An acidic, helical target poses a mixed chemical problem: a binder must cover exposed hydrocarbon while accommodating the charges beside it. Here a nanobody faces such a surface on the ribbon-helix-helix antitoxin of a Capnocytophaga toxin-antitoxin system. All structures and effects on binding are computational predictions, not measurements.

Target sequence: MLLEEEFEKALSLKEEPKSSLLMIDLVLLARSENISDKEIKATLRHLFVKYYEEGNNNNGESRDKADKIADLLDAIEYDRV

Starting nanobody: EVQLVESGGGLVQPGGSLRLSCAASGRTSNTRLMGWYRQAPGKGRELVAGIIARGGHTGYADSVKGRFTISRDNAKNTLYLQMNSLRPEDTAVYYCAFATSLSGLLTSGGYTYWGQGTLVTVSS

Predicted structure:
Amino acid sequence: MLLEEEFEKALSLKEEPKSSLLMIDLVLLARSENISDKEIKATLRHLFVKYYEEGNNNNGESRDKADKIADLLDAIEYDRV
Amino acid sequence: EVQLVESGGGLVQPGGSLRLSCAASGRTSNTRLMGWYRQAPGKGRELVAGIIARGGHTGYADSVKGRFTISRDNAKNTLYLQMNSLRPEDTAVYYCAFATSLSGLLTSGGYTYWGQGTLVTVSS
Repeated sequence: MLLEEEFEKALSLKEEPKSSLLMIDLVLLARSENISDKEIKATLRHLFVKYYEEGNNNNGESRDKADKIADLLDAIEYDRV
Repeated sequence: EVQLVESGGGLVQPGGSLRLSCAASGRTSNTRLMGWYRQAPGKGRELVAGIIARGGHTGYADSVKGRFTISRDNAKNTLYLQMNSLRPEDTAVYYCAFATSLSGLLTSGGYTYWGQGTLVTVSS
């Protein structure tokens, strides 16, 4: 499974709650394939930096993506996912 | 080979409540996402509320957050949508959907099963 690509596909969806549910389901799928939470979080942090930097260039869509990633990282960190 | 039967729709005044039910039969063990979609006249079908089979995580469209609650009874193999504080804008045919994989935008191998829909009309 190419985890970063799958997260990018889910983030490209503008329709909520579909995008957020797919992001959560991808975390659960990655765990079932023995991808560690460390690797999952590292992948998400890499994507966060990408979209955070794009958001600084007046890209509101990238700001939304960065916000979703931050929320998911927080959920993983505090065992809410 | 999954069959879905919705019930609970009807005519209700603004501010009222309805509870929709979706009875599922057949092979549901591969279901990964369950949800309620709605389609108003002249509009596309939108996902209103979803629940992930593993772990029960839920999500809602912004237009219904705080008013609608999705839940599941695994023993009865039934999906529910509790709709409170209904508005005329909630008028639509509501469809129950079970999907065996992530949406078609992420995978081409997933199947989505649909019920026939139940009409909800919110009007004075």

Numbering runs sequentially along each chain, without an antibody scheme. Initially, binder Ile52 lies against target Leu21, Ile24 and Asp25, binder Arg32 forms a salt bridge with that aspartate, and CDR3 leucines touch target Leu13 and Leu22. Every edit is to the binder, and each mutant is built from and compared with the incumbent, the best design so far.

## Mutant 1

Two CDR2 edits are made, His57Ser and Gly59Glu, and predicted binding declines. His57 rests on target Ile24 and Val81, while Gly59 grazes target Pro17 and Leu21. The mutant has no reliable pose, but lost packing and a charge beside hydrocarbon are plausible costs.

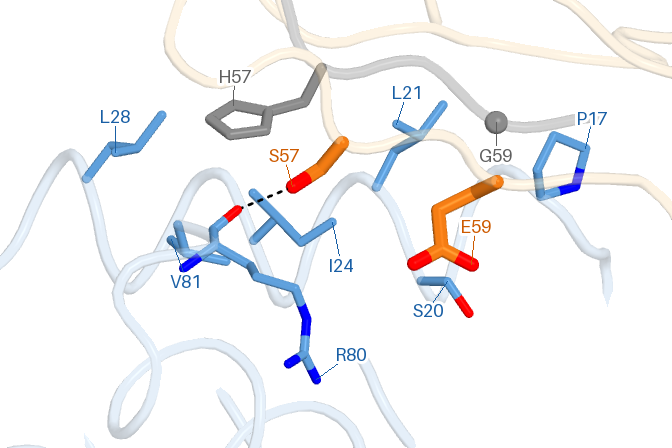
His57Ser and Gly59Glu near target Pro17, Leu21, Ile24 and Val81, with old side chains gray, new ones orange and target residues blue. Only one of the repeated predictions is pictured each time, with dashes for its possible hydrogen bonds; the description keeps to bonds found in a majority of the models.

## Mutant 2

Consider His57Ile with Leu106Thr in CDR3. Predicted affinity is essentially unchanged. Ile57 keeps target Ile24 but loses Val81, and the smaller Thr106 releases target Leu22. Binder Arg54 gains contact with target Leu28, perhaps compensating. The incumbent stays.

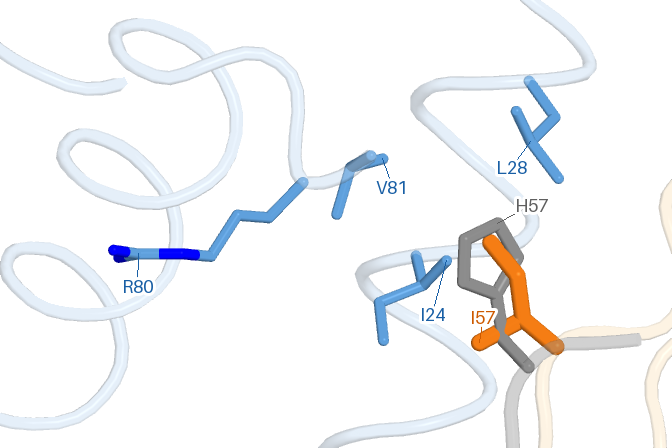
His57Ile beside target Ile24 and Val81.

## Mutant 3

Leu33Glu in CDR1, with Gly59Ala, is predicted to hinder binding. Both original residues lightly touch target Leu21, and the mutant cannot be placed with confidence. A carboxylate may suit that leucine poorly, or the added methyl may crowd it.

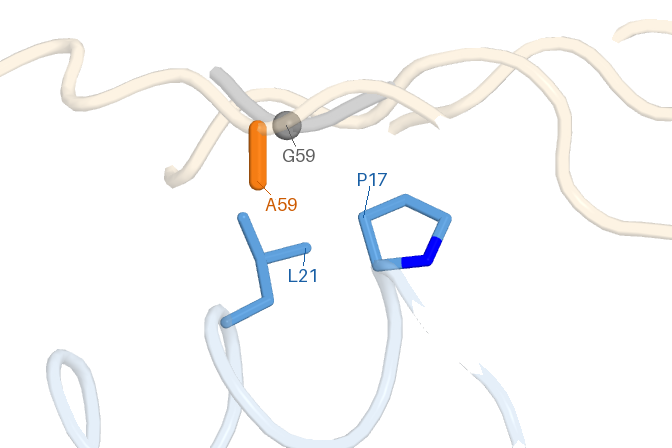
Gly59Ala beside target Pro17 and Leu21.

## Mutant 4

For Gly59Phe with Leu106Val, computed affinity falls sharply. A ring replaces glycine near target Pro17, and the side chain on target Leu22 shortens. No dependable pose emerges. Since threonine at 106 was tolerated in mutant 2, suspicion falls mainly on the ring.

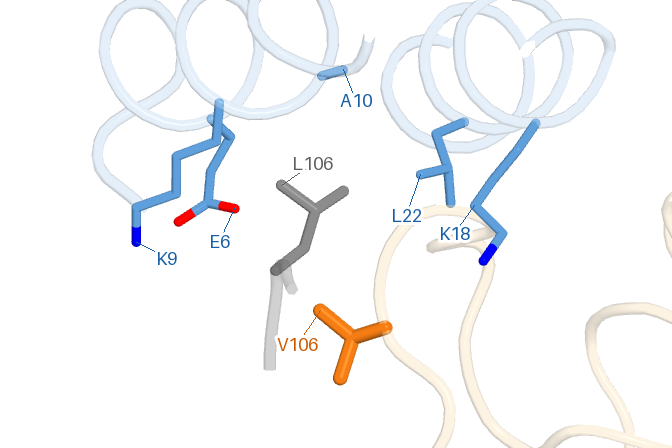
Leu106Val, laid onto the earlier design's pose, near target Ala10 and Leu22.

## Mutant 5

The CDR2 edits Gly50Ile and Ile52Phe bring a large predicted decline. Gly50 skims target Leu21, against which Ile52 already fits. Enlarging both may overfill the space, although the uncertain pose leaves this conjectural.

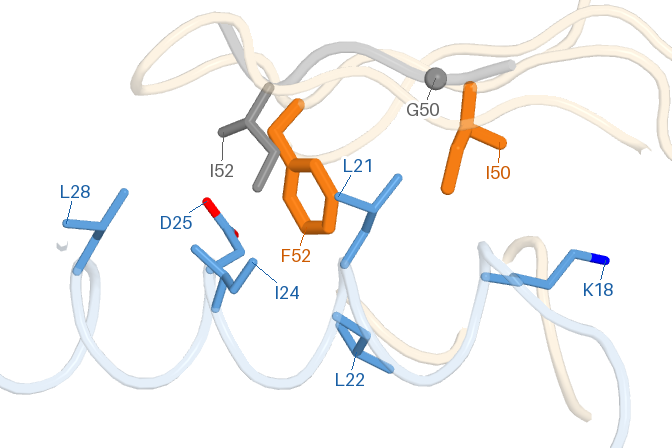
Ile52Phe and Gly50Ile near target Leu21, Ile24 and Asp25.

## Mutant 6

Consider Gly59Met with Leu106Asp. Expected affinity is greatly lowered, and no pose is convincing. Methionine adds bulk near target Pro17 and Leu21, while aspartate puts charge where leucine covered target Leu22. Either could be responsible.

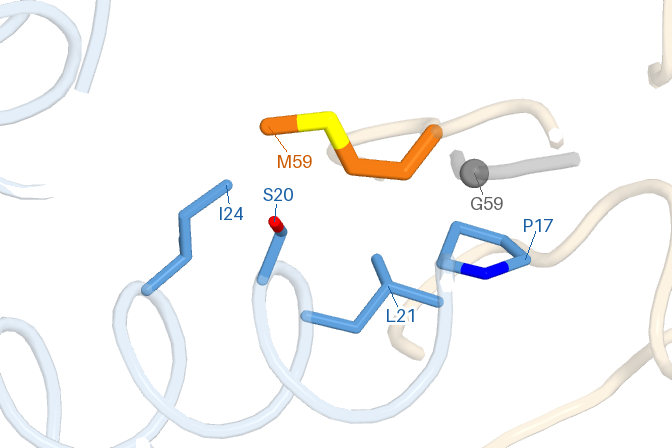
Gly59Met beside target Pro17 and Leu21.

## Mutant 7

In CDR3, Leu105Gly with Thr107Leu is predicted to help binding. Position 105 gives up target Leu13 and only brushes Glu6, but Leu107 settles on target Ala10, where threonine had no stable partner. Binder Arg54 also reaches target Leu28. The relocated leucine may be better placed, or glycine may ease the loop. Both edits enter the incumbent.

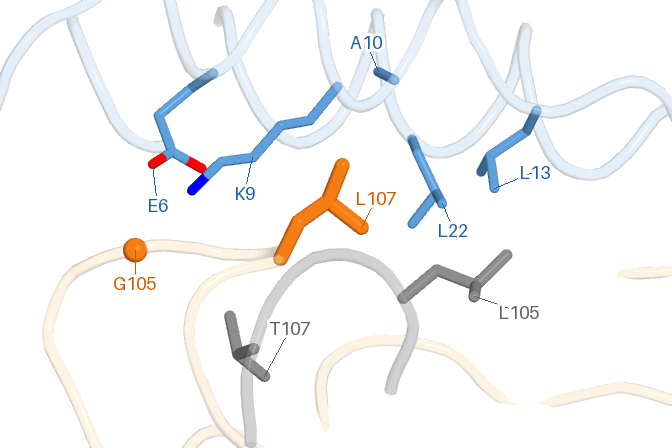
Thr107Leu and Leu105Gly near target Glu6, Ala10 and Leu13.

## Mutant 8

With Ile52Leu alone, modelled affinity increases. The partners remain target Leu21, Ile24 and Asp25, so the contacts do not explain the gain. Moving the side-chain branch away from the backbone may improve the fit. Leu52 is carried forward.

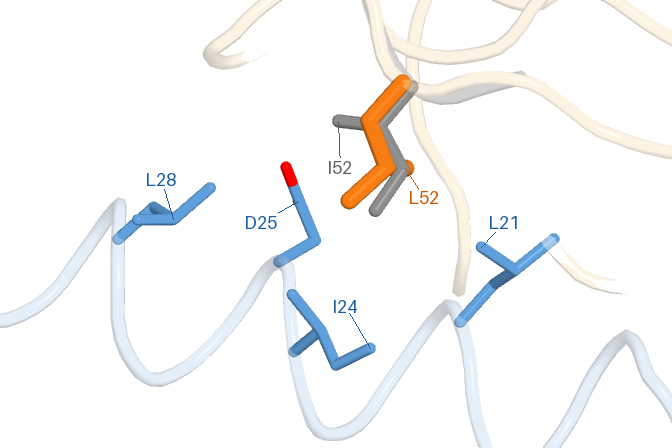
Ile52Leu against target Leu21, Ile24 and Asp25.

## Mutant 9

His57Leu is combined with Leu102Pro in CDR3, and predicted binding declines steeply. In the incumbent, His57 touches target Ile24, and Leu102 covers target Leu22 and Asp25. The edits remove a flat ring and constrain the loop, but without a trustworthy pose their effects are unresolved.

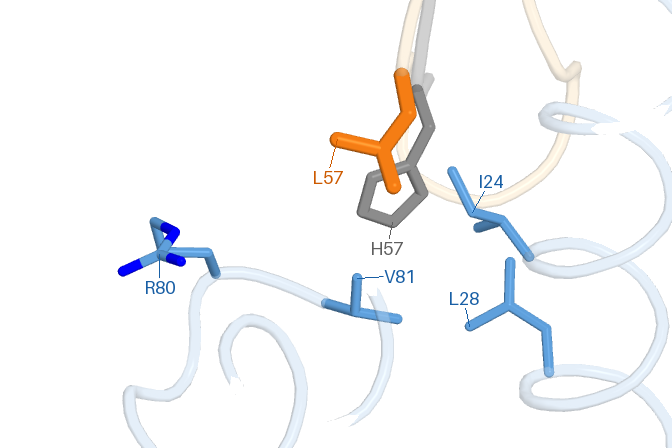
His57Leu near target Ile24, Leu28 and Val81.

## Mutant 10

Consider His57Tyr, again with Leu102Pro. Predicted affinity is raised. Tyr57 extends beyond target Ile24 to Leu28 and Val81. Pro102 makes no lasting contact, but binder Leu107 now meets target Leu22. This mutant differs from the previous one only at 57, so tyrosine is preferred to leucine there, probably because its ring spans the patch. Both edits are retained.

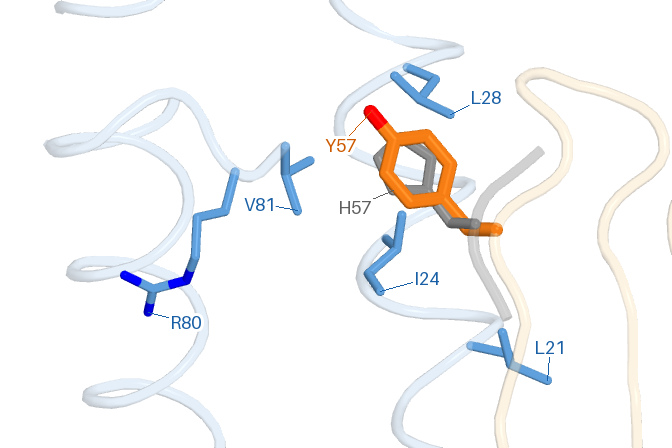
His57Tyr against target Ile24, Leu28 and Val81.

## Mutant 11

Leu52Met with Leu107Arg is predicted to hinder binding severely. Met52 keeps only target Leu21, and Arg107 abandons target Lys18 and Leu22, merely grazing Glu6. The pose shifts: binder Arg32 gains target Leu29, but binder Arg54 loses Leu28, Leu29 and a salt bridge the incumbent makes with Asp25. The two leucines together appear to hold the binder in register.

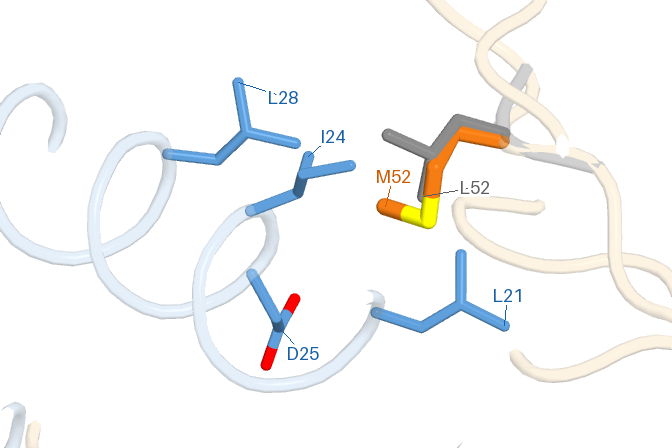
Leu52Met near target Leu21, Ile24 and Asp25, with the old binder laid onto the new pose.

## Mutant 12

For Gly50Met with Gly59Leu, computed affinity drops substantially. Both glycines lie close to target Leu21, and their replacement leaves the pose undetermined. Their slight contacts may signal close backbone approach rather than room to fill.

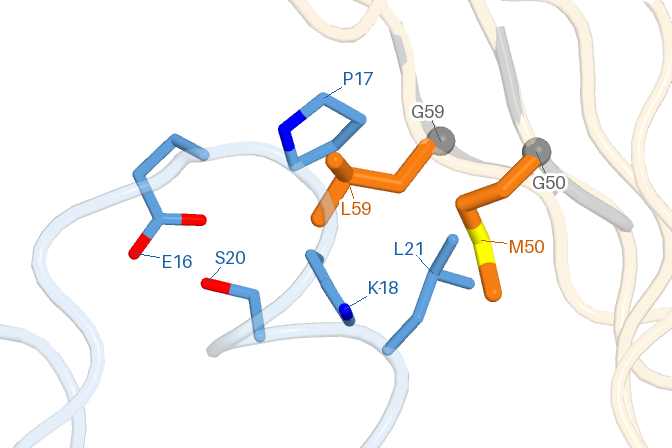
Gly59Leu and Gly50Met, laid onto the earlier design's pose, near target Pro17 and Leu21.

## Mutant 13

A single edit, Tyr57Asp, produces a large predicted decline and no credible pose. The ring covering target Ile24, Leu28 and Val81 gives way to a short carboxylate, which presumably cannot span them and is costly to strip of water.

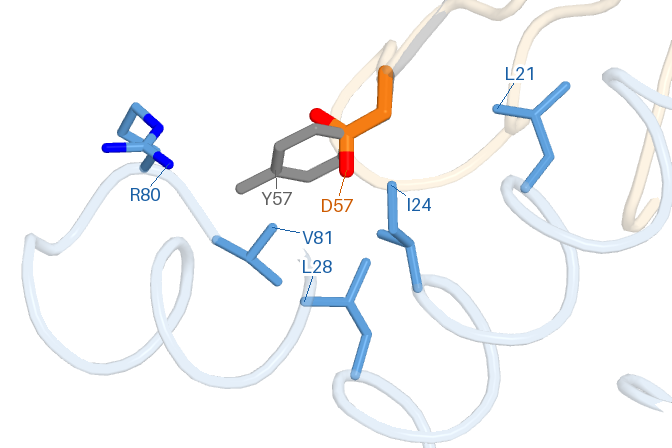
Tyr57Asp, laid onto the earlier design's pose, near target Ile24, Leu28 and Val81.

## Mutant 14

Consider Arg32Tyr in CDR1 with Tyr57Leu. Expected affinity is much lower. Tyr32 touches target Leu22 but forfeits the salt bridge to Asp25, while Leu57 only skims target Leu21, Ile24 and Leu28. Hydrophobicity alone seems insufficient at 57, although the lost ion pair may share the cost.

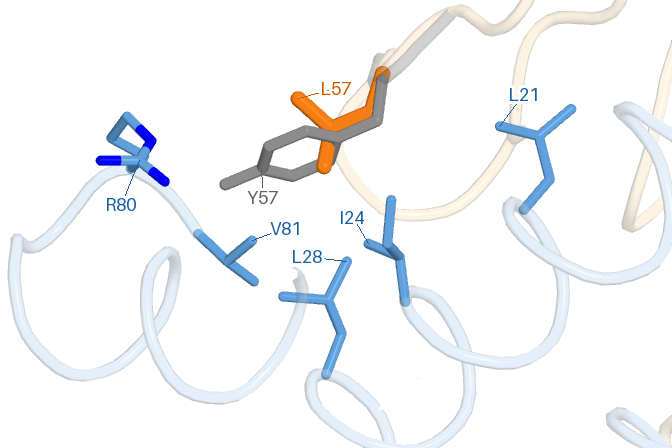
Tyr57Leu near target Leu21, Ile24 and Leu28.

## Mutant 15

Gly59Ser alone is predicted to hinder binding strongly. Serine presses on target Pro17 and Leu21, which glycine scarcely touched, so more contact need not be better. Even a small side chain may disturb the approach or the backbone conformation, consistent with every earlier replacement here.

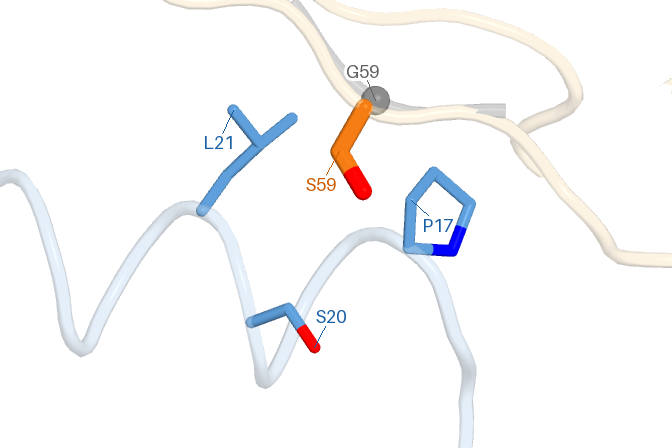
Gly59Ser against target Pro17 and Leu21.

## Mutant 16

With Arg32Glu and Tyr57Val, modelled affinity decreases greatly. The salt bridge to target Asp25 becomes a meeting of like charges, and Val57 holds target Ile24 but not Leu28 or Val81. Repulsion and lost coverage probably both contribute.

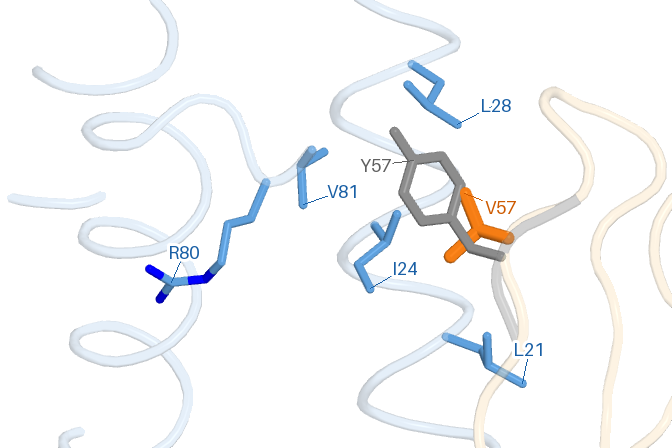
Tyr57Val near target Ile24, Leu28 and Val81.

## Mutant 17

Gly59Leu and Leu107Tyr together give a steep predicted decline. Leu59 contacts target Pro17, Ser20 and Leu21, while Tyr107 keeps target Leu22 and exchanges Lys18 for Glu6 and Leu26. Losing Gly59 could suffice, as mutant 15 suggests, so the tyrosine cannot be judged separately.

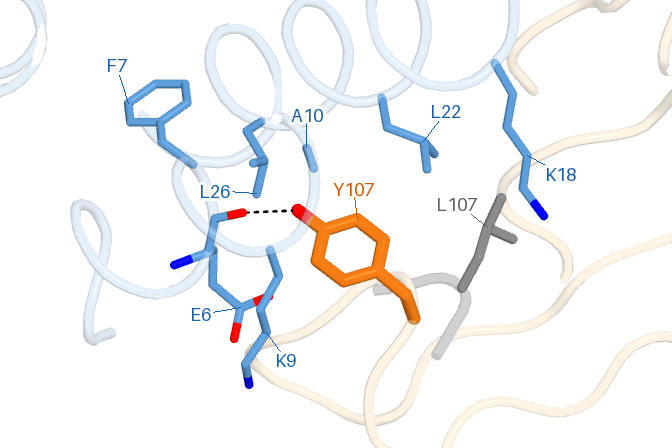
Leu107Tyr near target Glu6, Leu22 and Leu26.

## Mutant 18

Consider Ala99Ser with Leu106Trp, both in CDR3. Predicted affinity is raised. Neither residue at 99 engages the target steadily. Leu106 lay on target Ala10, Leu22 and Leu26, whereas Trp106 covers Leu3, Glu6, Leu26 and Leu29. Binder Leu107 gains target Leu26, and binder Ser108 hydrogen-bonds to target Lys9. The broad indole is the likelier cause, though it is not tested alone. Both edits are kept.

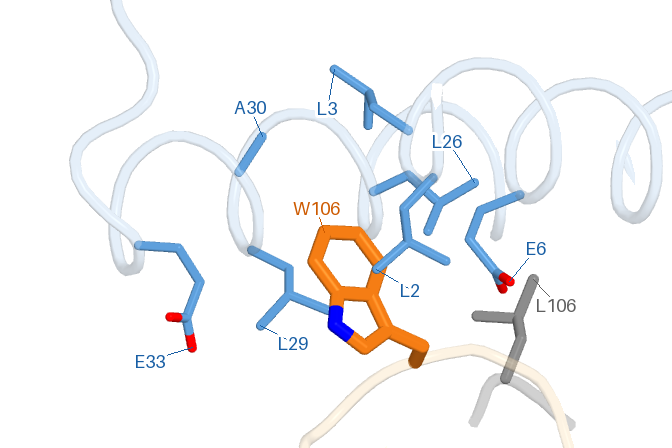
Leu106Trp near target Leu3, Glu6, Leu26 and Leu29, with the old binder laid onto the new pose.

## What the predictions favor

Mutant 18 is the best design overall, with a confidently modelled interface and much stronger predicted binding than the start. It carries Ile52Leu, His57Tyr, Ala99Ser, Leu102Pro, Leu105Gly, Leu106Trp and Thr107Leu.

Final nanobody: EVQLVESGGGLVQPGGSLRLSCAASGRTSNTRLMGWYRQAPGKGRELVAGILARGGYTGYADSVKGRFTISRDNAKNTLYLQMNSLRPEDTAVYYCAFSTSPSGGWLSGGYTYWGQGTLVTVSS

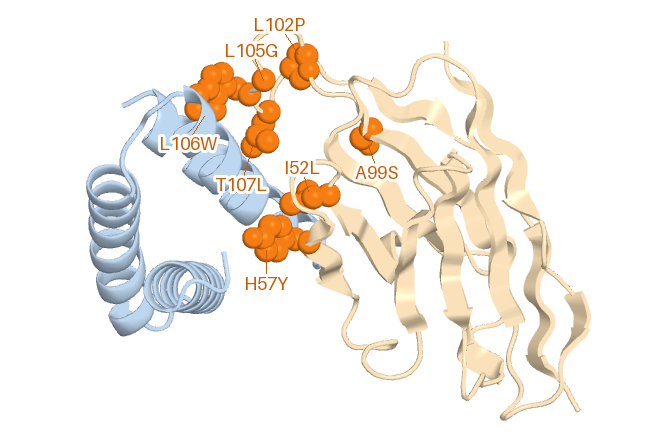
The final complex, with the target pale blue, the binder pale orange and side chains that differ from the start as orange spheres.

The predictions favor hydrophobic side chains matched in shape to the target's helices. In CDR2, leucine at 52 suits target Leu21 and Ile24, and tyrosine at 57 spans Ile24, Leu28 and Val81. In CDR3, tryptophan at 106 covers target Leu3, Leu26 and Leu29, while leucine at 107 lies on Ala10, Leu22 and Leu26.

Polar contacts complete the interface. Binder Arg32 and Arg54 both pair with target Asp25, arguing for positive charge there. Binder Ser108 bonds to target Lys9, and binder Leu47 and Leu107 make backbone hydrogen bonds with target Glu15 and Glu6, respectively.

The clearest things to avoid are a side chain at binder position 59 and a short, acidic replacement for Tyr57. On the weaker evidence of paired edits, the predictions also disfavor enlarging Gly50, replacing Arg32, and putting phenylalanine or methionine at 52 or charge at 106 or 107.